Interviewer: An exposed tryptophan sits in a loop of our target, the bromodomain of human BAZ1A, with acidic and basic side chains nearby. The binder is an antibody Fv.

Target sequence: GGVHELSAFEQLVVELVRHDDSWPFLKLVSKIQVPDYYDIIKKPIALNIIREKVNKCEYKLASEFIDDIELMFSNCFEYNPRNTSEAKAGTRLQAFFHIQAQKL

Starting design: VH: QVQLQESGPGLVKPSQTLSLTCTVSGYSISSGNYWHWIRQHPGKGLEWIGSINRSGDTDYNPSLKSLVTISADTSKNQFSLKLSSVTAADTAVYYCARTDYEWGTFRSGLDVWGQGTTVTVSS VL: DIQMTQSPSSVSASVGDRVTITCKASQSIRTYVAWYQQKPGKAPEPLIYDASSLQSGVPSRFSGSGSGTDFTLTISSLQPEDFATYYCQQWYISPYTFGQGTKLEIK

Computed backbone of the complex, before any changes:
Amino acid sequence: GGVHELSAFEQLVVELVRHDDSWPFLKLVSKIQVPDYYDIIKKPIALNIIREKVNKCEYKLASEFIDDIELMFSNCFEYNPRNTSEAKAGTRLQAFFHIQAQKL
Amino acid sequence: QVQLQESGPGLVKPSQTLSLTCTVSGYSISSGNYWHWIRQHPGKGLEWIGSINRSGDTDYNPSLKSLVTISADTSKNQFSLKLSSVTAADTAVYYCARTDYEWGTFRSGLDVWGQGTTVTVSS
Amino acid sequence: DIQMTQSPSSVSASVGDRVTITCKASQSIRTYVAWYQQKPGKAPEPLIYDASSLQSGVPSRFSGSGSGTDFTLTISSLQPEDFATYYCQQWYISPYTFGQGTKLEIK
Repeated sequence: GGVHELSAFEQLVVELVRHDDSWPFLKLVSKIQVPDYYDIIKKPIALNIIREKVNKCEYKLASEFIDDIELMFSNCFEYNPRNTSEAKAGTRLQAFFHIQAQKL
Repeated sequence: QVQLQESGPGLVKPSQTLSLTCTVSGYSISSGNYWHWIRQHPGKGLEWIGSINRSGDTDYNPSLKSLVTISADTSKNQFSLKLSSVTAADTAVYYCARTDYEWGTFRSGLDVWGQGTTVTVSS
Repeated sequence: DIQMTQSPSSVSASVGDRVTITCKASQSIRTYVAWYQQKPGKAPEPLIYDASSLQSGVPSRFSGSGSGTDFTLTISSLQPEDFATYYCQQWYISPYTFGQGTKLEIK
């Protein structure tokens, strides 16, 4: 991707971070507070890490960026039962992401 | 400074609809917080009734789901509770409240509460 | 629904005492617990969020701890203004249920 794609990735990440339901995804899950998380989730990812990867130009294709965002949601749904606050937030934020991603 | 104030009739007859309004000042309800109704029965603990977010998504206590409606009016900076078919069991102090969400932090539960309004259901 | 069981139901203590109130969840709720203080005739006020984080303006004598199912609110040195009823509330699964309360009285 060119400069326009990198700017679009950054704008999309900013929109995700500003969304009401971003709170479970801003930083990696604390191993101290959730001791078994990393036993279950093998490829952890969060919005702060994705934003850093955008800033360092580590995404060569839009599909790589989208894959990291979808991994973030997939991890949420794998670890959390559907009726939890995190899973409900993930469902709403993923729907928002799908709308915004159409603009890429 | 955010302030929440409940308003509505203090006395409601059985089988009628209880209708309350929470007026929010010092903050726009469309700014992305979650807005809640809670009640406290005489001599008993607190009960979460439900909530609404700025997208209009509602979440209701299943024990009240068929009887409760929460709505928002952004032009008046208000959100409202309607509880249908009330009985004496619905006599309580009713509170409106806000869930704070801040970028990078866990939600603080109910960080701002209204003063509460007493509703009595009696013939 | 997740049940939140507080103990004790009431406690009588003297100024300066260390007071501990517990809240047990019927299933794991991670750290999604808030604590509130309610004085007679007043609305509840927030004390603790995320099990252990102090709300802004809350005195440092208040602290919270726990994860999973067992949670504790501690007042390290009881002050006269701390006479109130204390509630925990879980935020893991809707409906967001409260404990039944712990009434703290002065001797």

How should I read your answers?

Designer: Every structure and every effect on binding here is computed, and none is measured. H: and L: mark the binder's heavy and light chains, and residues without a prefix belong to the target. Numbering runs sequentially along each chain. Each mutant is compared with the parent, meaning the best design so far.

Interviewer: Relative to the starting design, would H:Y101H be expected to raise or lower binding?

Designer: Neither; predicted binding is about the same, so the parent stays. In CDR-H3, the tyrosine rests against Asp20, whereas the histidine leans on Trp23, that exposed tryptophan. H:Tyr34 gains contact with Arg92, while light-chain hydrogen bonds to Asn80 and Ser85 drop out. The gains and losses may cancel.

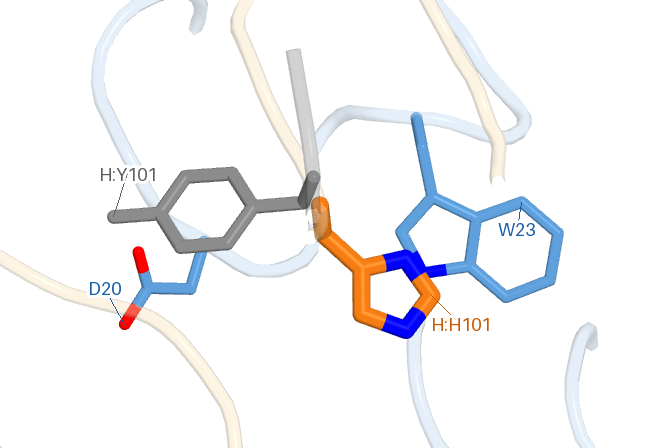
H:Y101H, with the old side chain in gray, the new one in orange, and target Asp20 and Trp23 in blue. Here and below, any dashes link polar atoms that lie close in one sampled model; a bond that most other predictions lack is treated as absent in the text.

Interviewer: How would you describe the impact of H:W103L with L:Y92N?

Designer: Negative, by prediction, so neither is kept. In the parent, H:Trp103 covers the hydrophobic Val17 and Leu26, while L:Tyr92 in CDR-L3 lies against Thr84 and hydrogen-bonds through its backbone to Ser85. The mutant cannot be placed reliably on the target. Smaller side chains may give up useful packing, but I cannot say which mutation matters more.

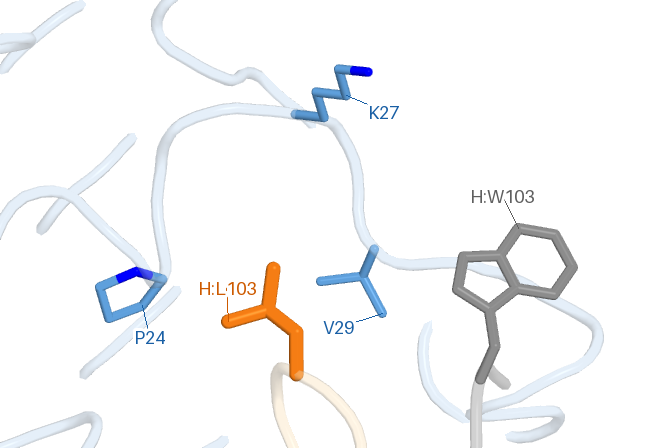
H:W103L, with the parent laid onto the mutant's pose, beside target Pro24, Lys27 and Val29.

Interviewer: Up, down or flat: how does H:S108F with L:S94T affect binding?

Designer: Up, in the prediction, and this mutant becomes the parent. H:Ser108 in CDR-H3 has no consistent partner, but phenylalanine reaches Trp23, pairing aromatic surfaces. L:Ser94 only grazes Asn83 and Lys88, whereas threonine sits against Lys88 and hydrogen-bonds to it. H:Asp59 also settles against that lysine. Either mutation, or both, could supply the gain.

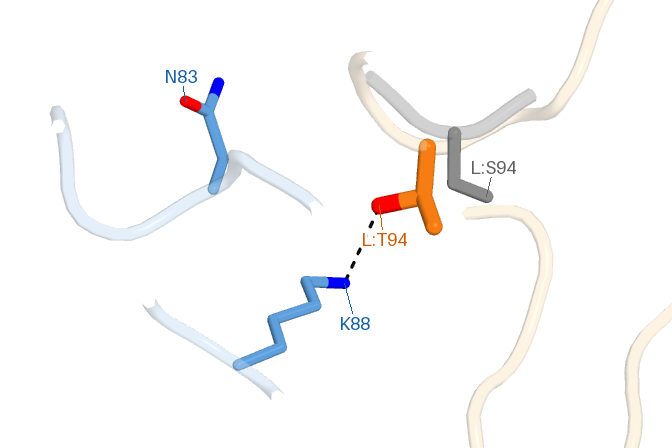
L:S94T with target Asn83 and Lys88.

Interviewer: Is binding lost with L:R30S?

Designer: Yes, predicted binding declines sharply, so the arginine stays. From CDR-L1, it forms a salt bridge with Glu86 and a hydrogen bond to Asn80. With serine, no dependable binding arrangement emerges, probably because serine has neither the reach nor the positive charge.

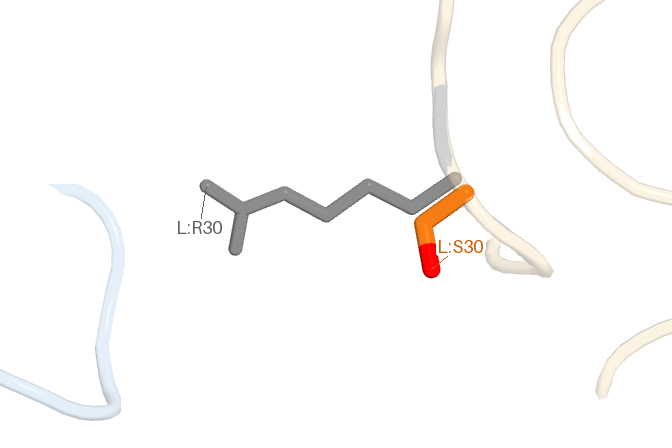
L:R30S, with the parent laid onto the mutant's pose and no target residue near enough to draw.

Interviewer: Does L:Y96R make the binder stick better?

Designer: No, it is expected to make binding much worse, and it is dropped. The parent's tyrosine, in CDR-L3, hydrogen-bonds to Ser85, while the mutant's position on the target is uncertain. Arginine can donate hydrogen bonds too, but a flexible, charged chain may fit poorly where a neutral ring sits.

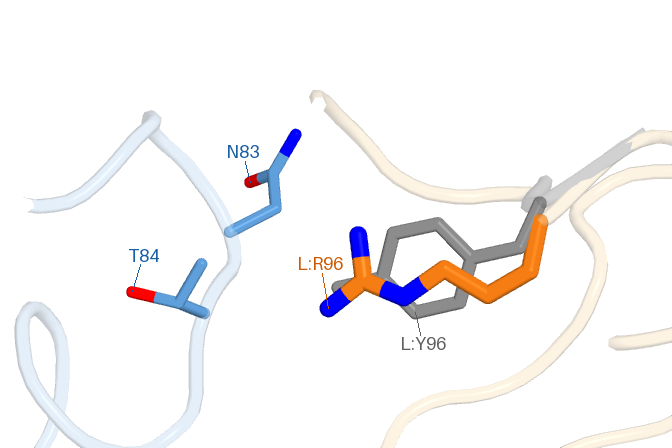
L:Y96R, with the parent overlaid on the mutant's pose, beside target Asn83 and Thr84.

Interviewer: Would H:D59I strengthen the binder's grip?

Designer: No, it greatly weakens the modelled grip, so the parent stands. H:Asp59 in CDR-H2 lies against Lys88 and forms a salt bridge with it. The mutant gives no trustworthy structure, but isoleucine would presumably leave that lysine without its countercharge.

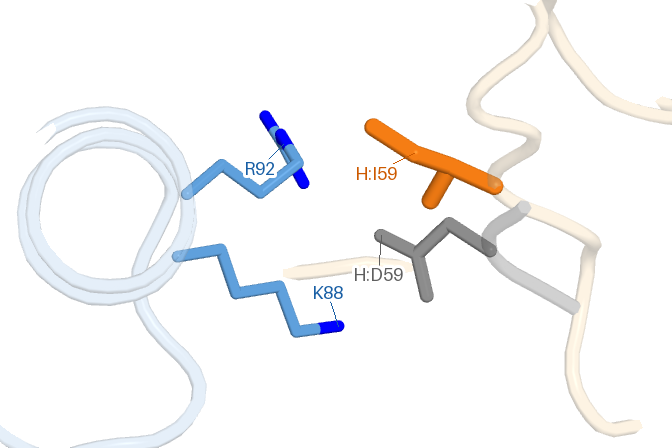
H:D59I with target Lys88 and Arg92.

Interviewer: Would H:R54H be expected to raise or lower binding?

Designer: Lower it, and by a wide predicted margin, so arginine is retained. This CDR-H2 residue makes a salt bridge with Asp20, and with histidine the complex is poorly defined. Histidine is shorter and mostly uncharged at neutral pH, so it probably cannot maintain the pairing.

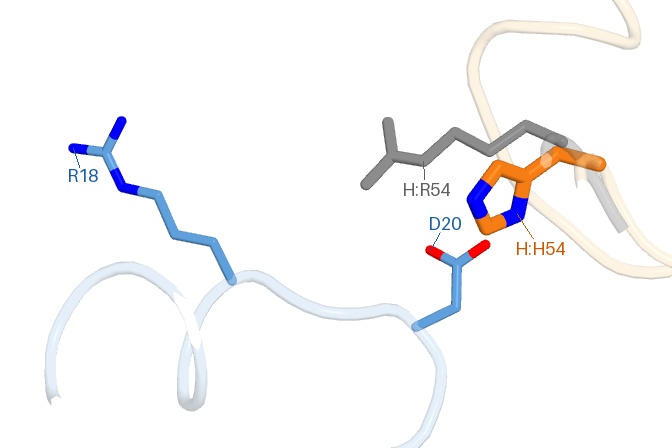
H:R54H with target Arg18 and Asp20.

Interviewer: What is the impact of L:I93A?

Designer: Strongly positive, as computed, and this is the new parent. Alanine touches Asn83 and Thr84 just as isoleucine does. The difference appears next door, where L:Thr94 gives up its hydrogen bond to Lys88 and gains backbone hydrogen bonding with Asn83. My inference is that less bulk lets CDR-L3 fit more closely against this target loop.

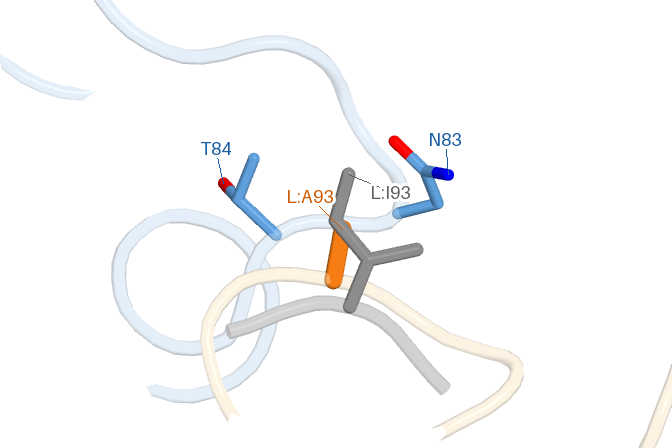
L:I93A with target Asn83 and Thr84.

Interviewer: Up, down or flat for H:D57Y with H:W103Y?

Designer: Flat, by prediction, so neither carries forward. H:Tyr57 in CDR-H2 meets Arg92 as the aspartate does, and H:Tyr103 covers Val17 and Arg18 as the tryptophan does in this parent. H:Tyr101 picks up Trp23 and a hydrogen bond to the His19 backbone, while L:Thr94 loses its bond to the Asn83 backbone. Another aromatic ring seems able to stand in for H:Trp103, at least in this pairing.

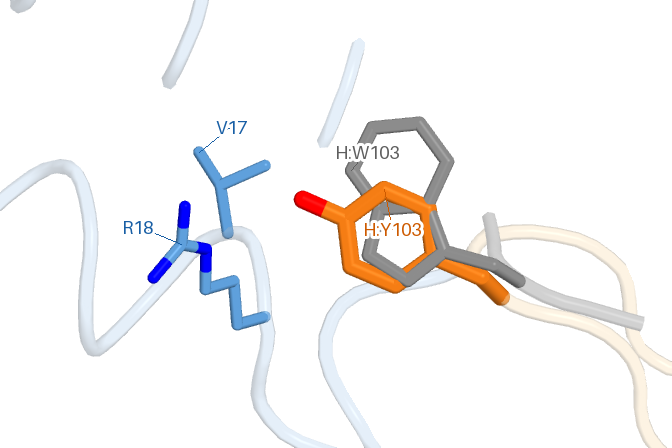
H:W103Y with target Val17 and Arg18.

Interviewer: Is binding lost with H:Y34E and H:N53Q together?

Designer: Yes, computed binding falls steeply, and both are discarded. H:Tyr34 in CDR-H1 hydrogen-bonds to Asp21 and Arg92 and lies along the arginine, which H:Asn53 in CDR-H2 merely brushes. The mutant has no reliable placement. Glutamate removes the ring and may repel Asp21, though the glutamine could share the blame.

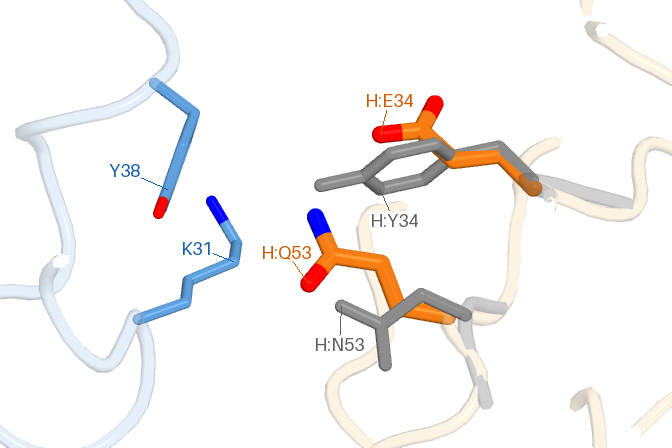
H:Y34E and H:N53Q, with the parent overlaid on the mutant's pose, beside target Lys31 and Tyr38.

Interviewer: Does H:N53E with H:D57P make the binder stick better?

Designer: No, predicted binding is far worse, so the parent is unchanged. H:Asn53 skims Arg92 and H:Asp57 rests on it, but the mutant's contacts are too uncertain to read. Glutamate might seem a natural partner for arginine, yet proline restricts the backbone and could distort CDR-H2. Their effects cannot be separated here.

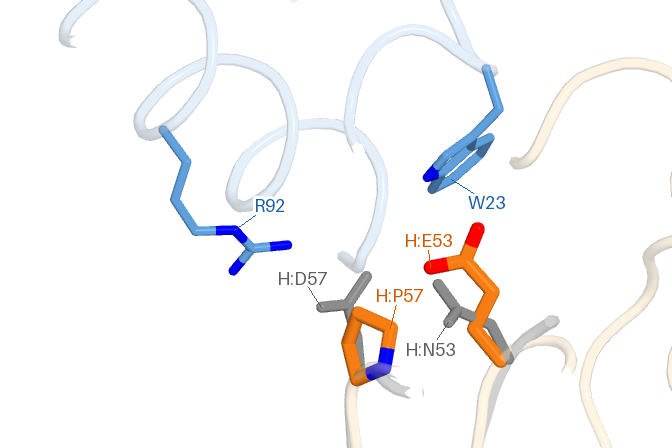
H:N53E and H:D57P, with the parent laid onto the mutant's pose, beside target Trp23 and Arg92.

Interviewer: Would H:N33Y with H:N53H strengthen the grip?

Designer: Yes, it strengthens modelled binding, and both mutations join the parent. H:Asn33 in CDR-H1 makes no lasting contact, whereas tyrosine lies against Asp20 and hydrogen-bonds to Asp21 and Trp23. H:His53 turns a glancing touch on Arg92 into packing and a hydrogen bond, and H:Phe108 adds contact with Ser85. In exchange, H:Tyr34 loses its bond to Asp21, and both it and H:Asp57 stop packing against Arg92. The new polar rings plausibly outweigh those losses, though neither can be credited alone.

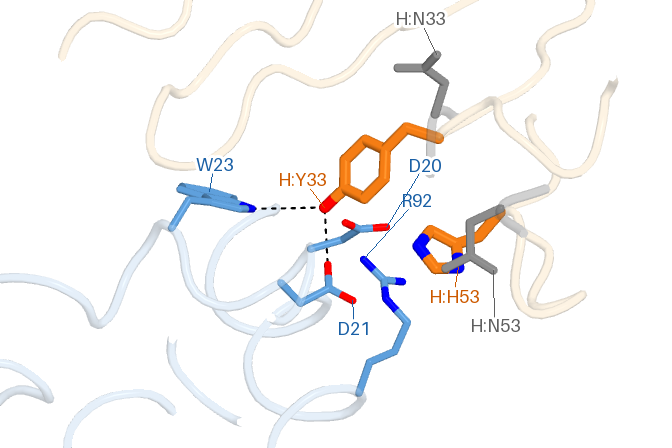
H:N33Y and H:N53H with target Asp20, Asp21, Trp23 and Arg92.

Interviewer: Relative to that parent, would H:D57Q raise or lower binding?

Designer: Neither; binding is expected to stay about level, so aspartate remains. It now scarcely reaches Arg92, while glutamine hydrogen-bonds to it, and L:Thr94 gains a bond to the Asn83 backbone. These added contacts do not explain the flat result, although such bonds may simply replace ones made with water.

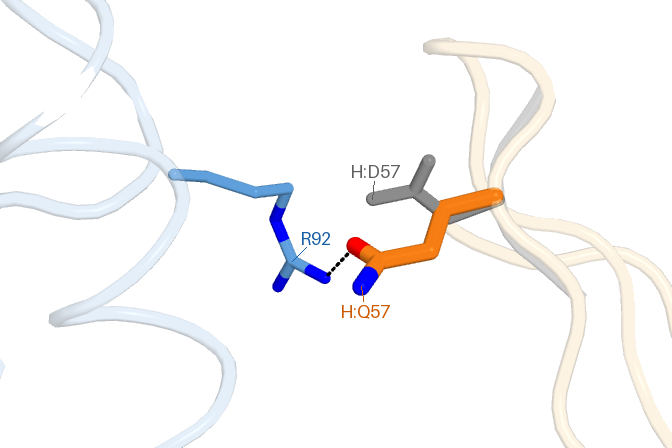
H:D57Q with target Arg92.

Interviewer: How would you describe the impact of H:G104L?

Designer: Negative, in the prediction, so glycine stays. In CDR-H3, it lightly touches Trp23 and Leu26, and leucine only skirts Val17 and Leu26. Meanwhile, the neighbouring H:Trp103 loses its packing against Val17 and Arg18 and its hydrogen bond to the Val17 backbone. Light-chain gains at Gln33, Asn83 and Glu86 apparently do not compensate. The loop may need glycine's small size or flexibility to seat H:Trp103.

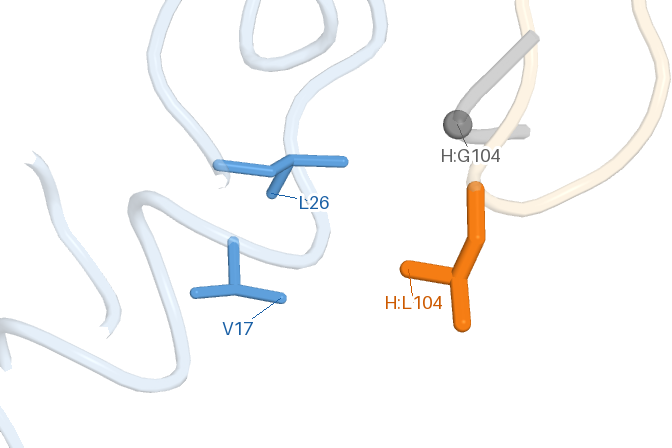
H:G104L with target Val17 and Leu26.

Interviewer: Which design comes out best overall?

Designer: The one carrying H:N33Y, H:N53H, H:S108F, L:I93A and L:S94T. It is predicted to bind far better than the starting design, and its interface is modelled with confidence.

Its sequence: VH: QVQLQESGPGLVKPSQTLSLTCTVSGYSISSGYYWHWIRQHPGKGLEWIGSIHRSGDTDYNPSLKSLVTISADTSKNQFSLKLSSVTAADTAVYYCARTDYEWGTFRFGLDVWGQGTTVTVSS VL: DIQMTQSPSSVSASVGDRVTITCKASQSIRTYVAWYQQKPGKAPEPLIYDASSLQSGVPSRFSGSGSGTDFTLTISSLQPEDFATYYCQQWYATPYTFGQGTKLEIK

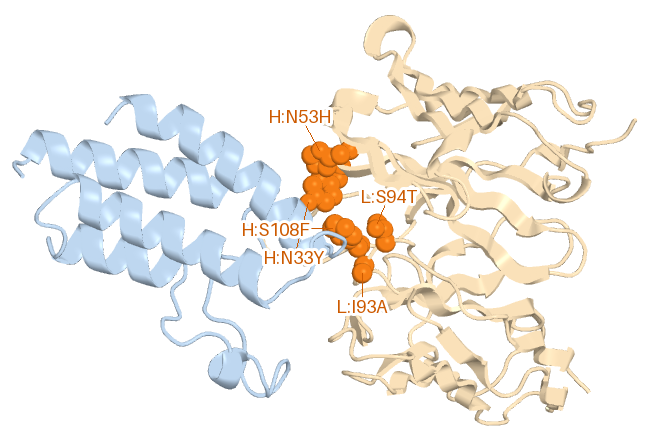
The whole final complex, with the target in pale blue, the binder in pale orange, and side chains that differ from the start as orange spheres.

Interviewer: What does this target want from a binder?

Designer: The predictions favor opposite charges at its charged anchors: H:Arg54 for Asp20, H:Asp59 for Lys88 and L:Arg30 for Glu86. They favor aromatic rings around Trp23, supplied by H:Tyr101, H:Phe106 and H:Phe108, and a large aromatic such as H:Trp103 over Val17 and Arg18. Rings that can hydrogen-bond suit the polar patches, with H:Tyr33 at Asp21, H:Tyr34 and H:His53 at Arg92, and L:Tyr96 at Ser85, though the support for several comes from paired mutations. Small residues are preferred at L:93 and H:104, apparently so that their neighbours can engage, while H:57 tolerates some variety without gain.

They argue against removing those salt bridges, replacing interface aromatics with charged or smaller nonaromatic side chains, and adding bulk where a loop lies close to the target. An extra hydrogen bond does not by itself ensure better predicted binding.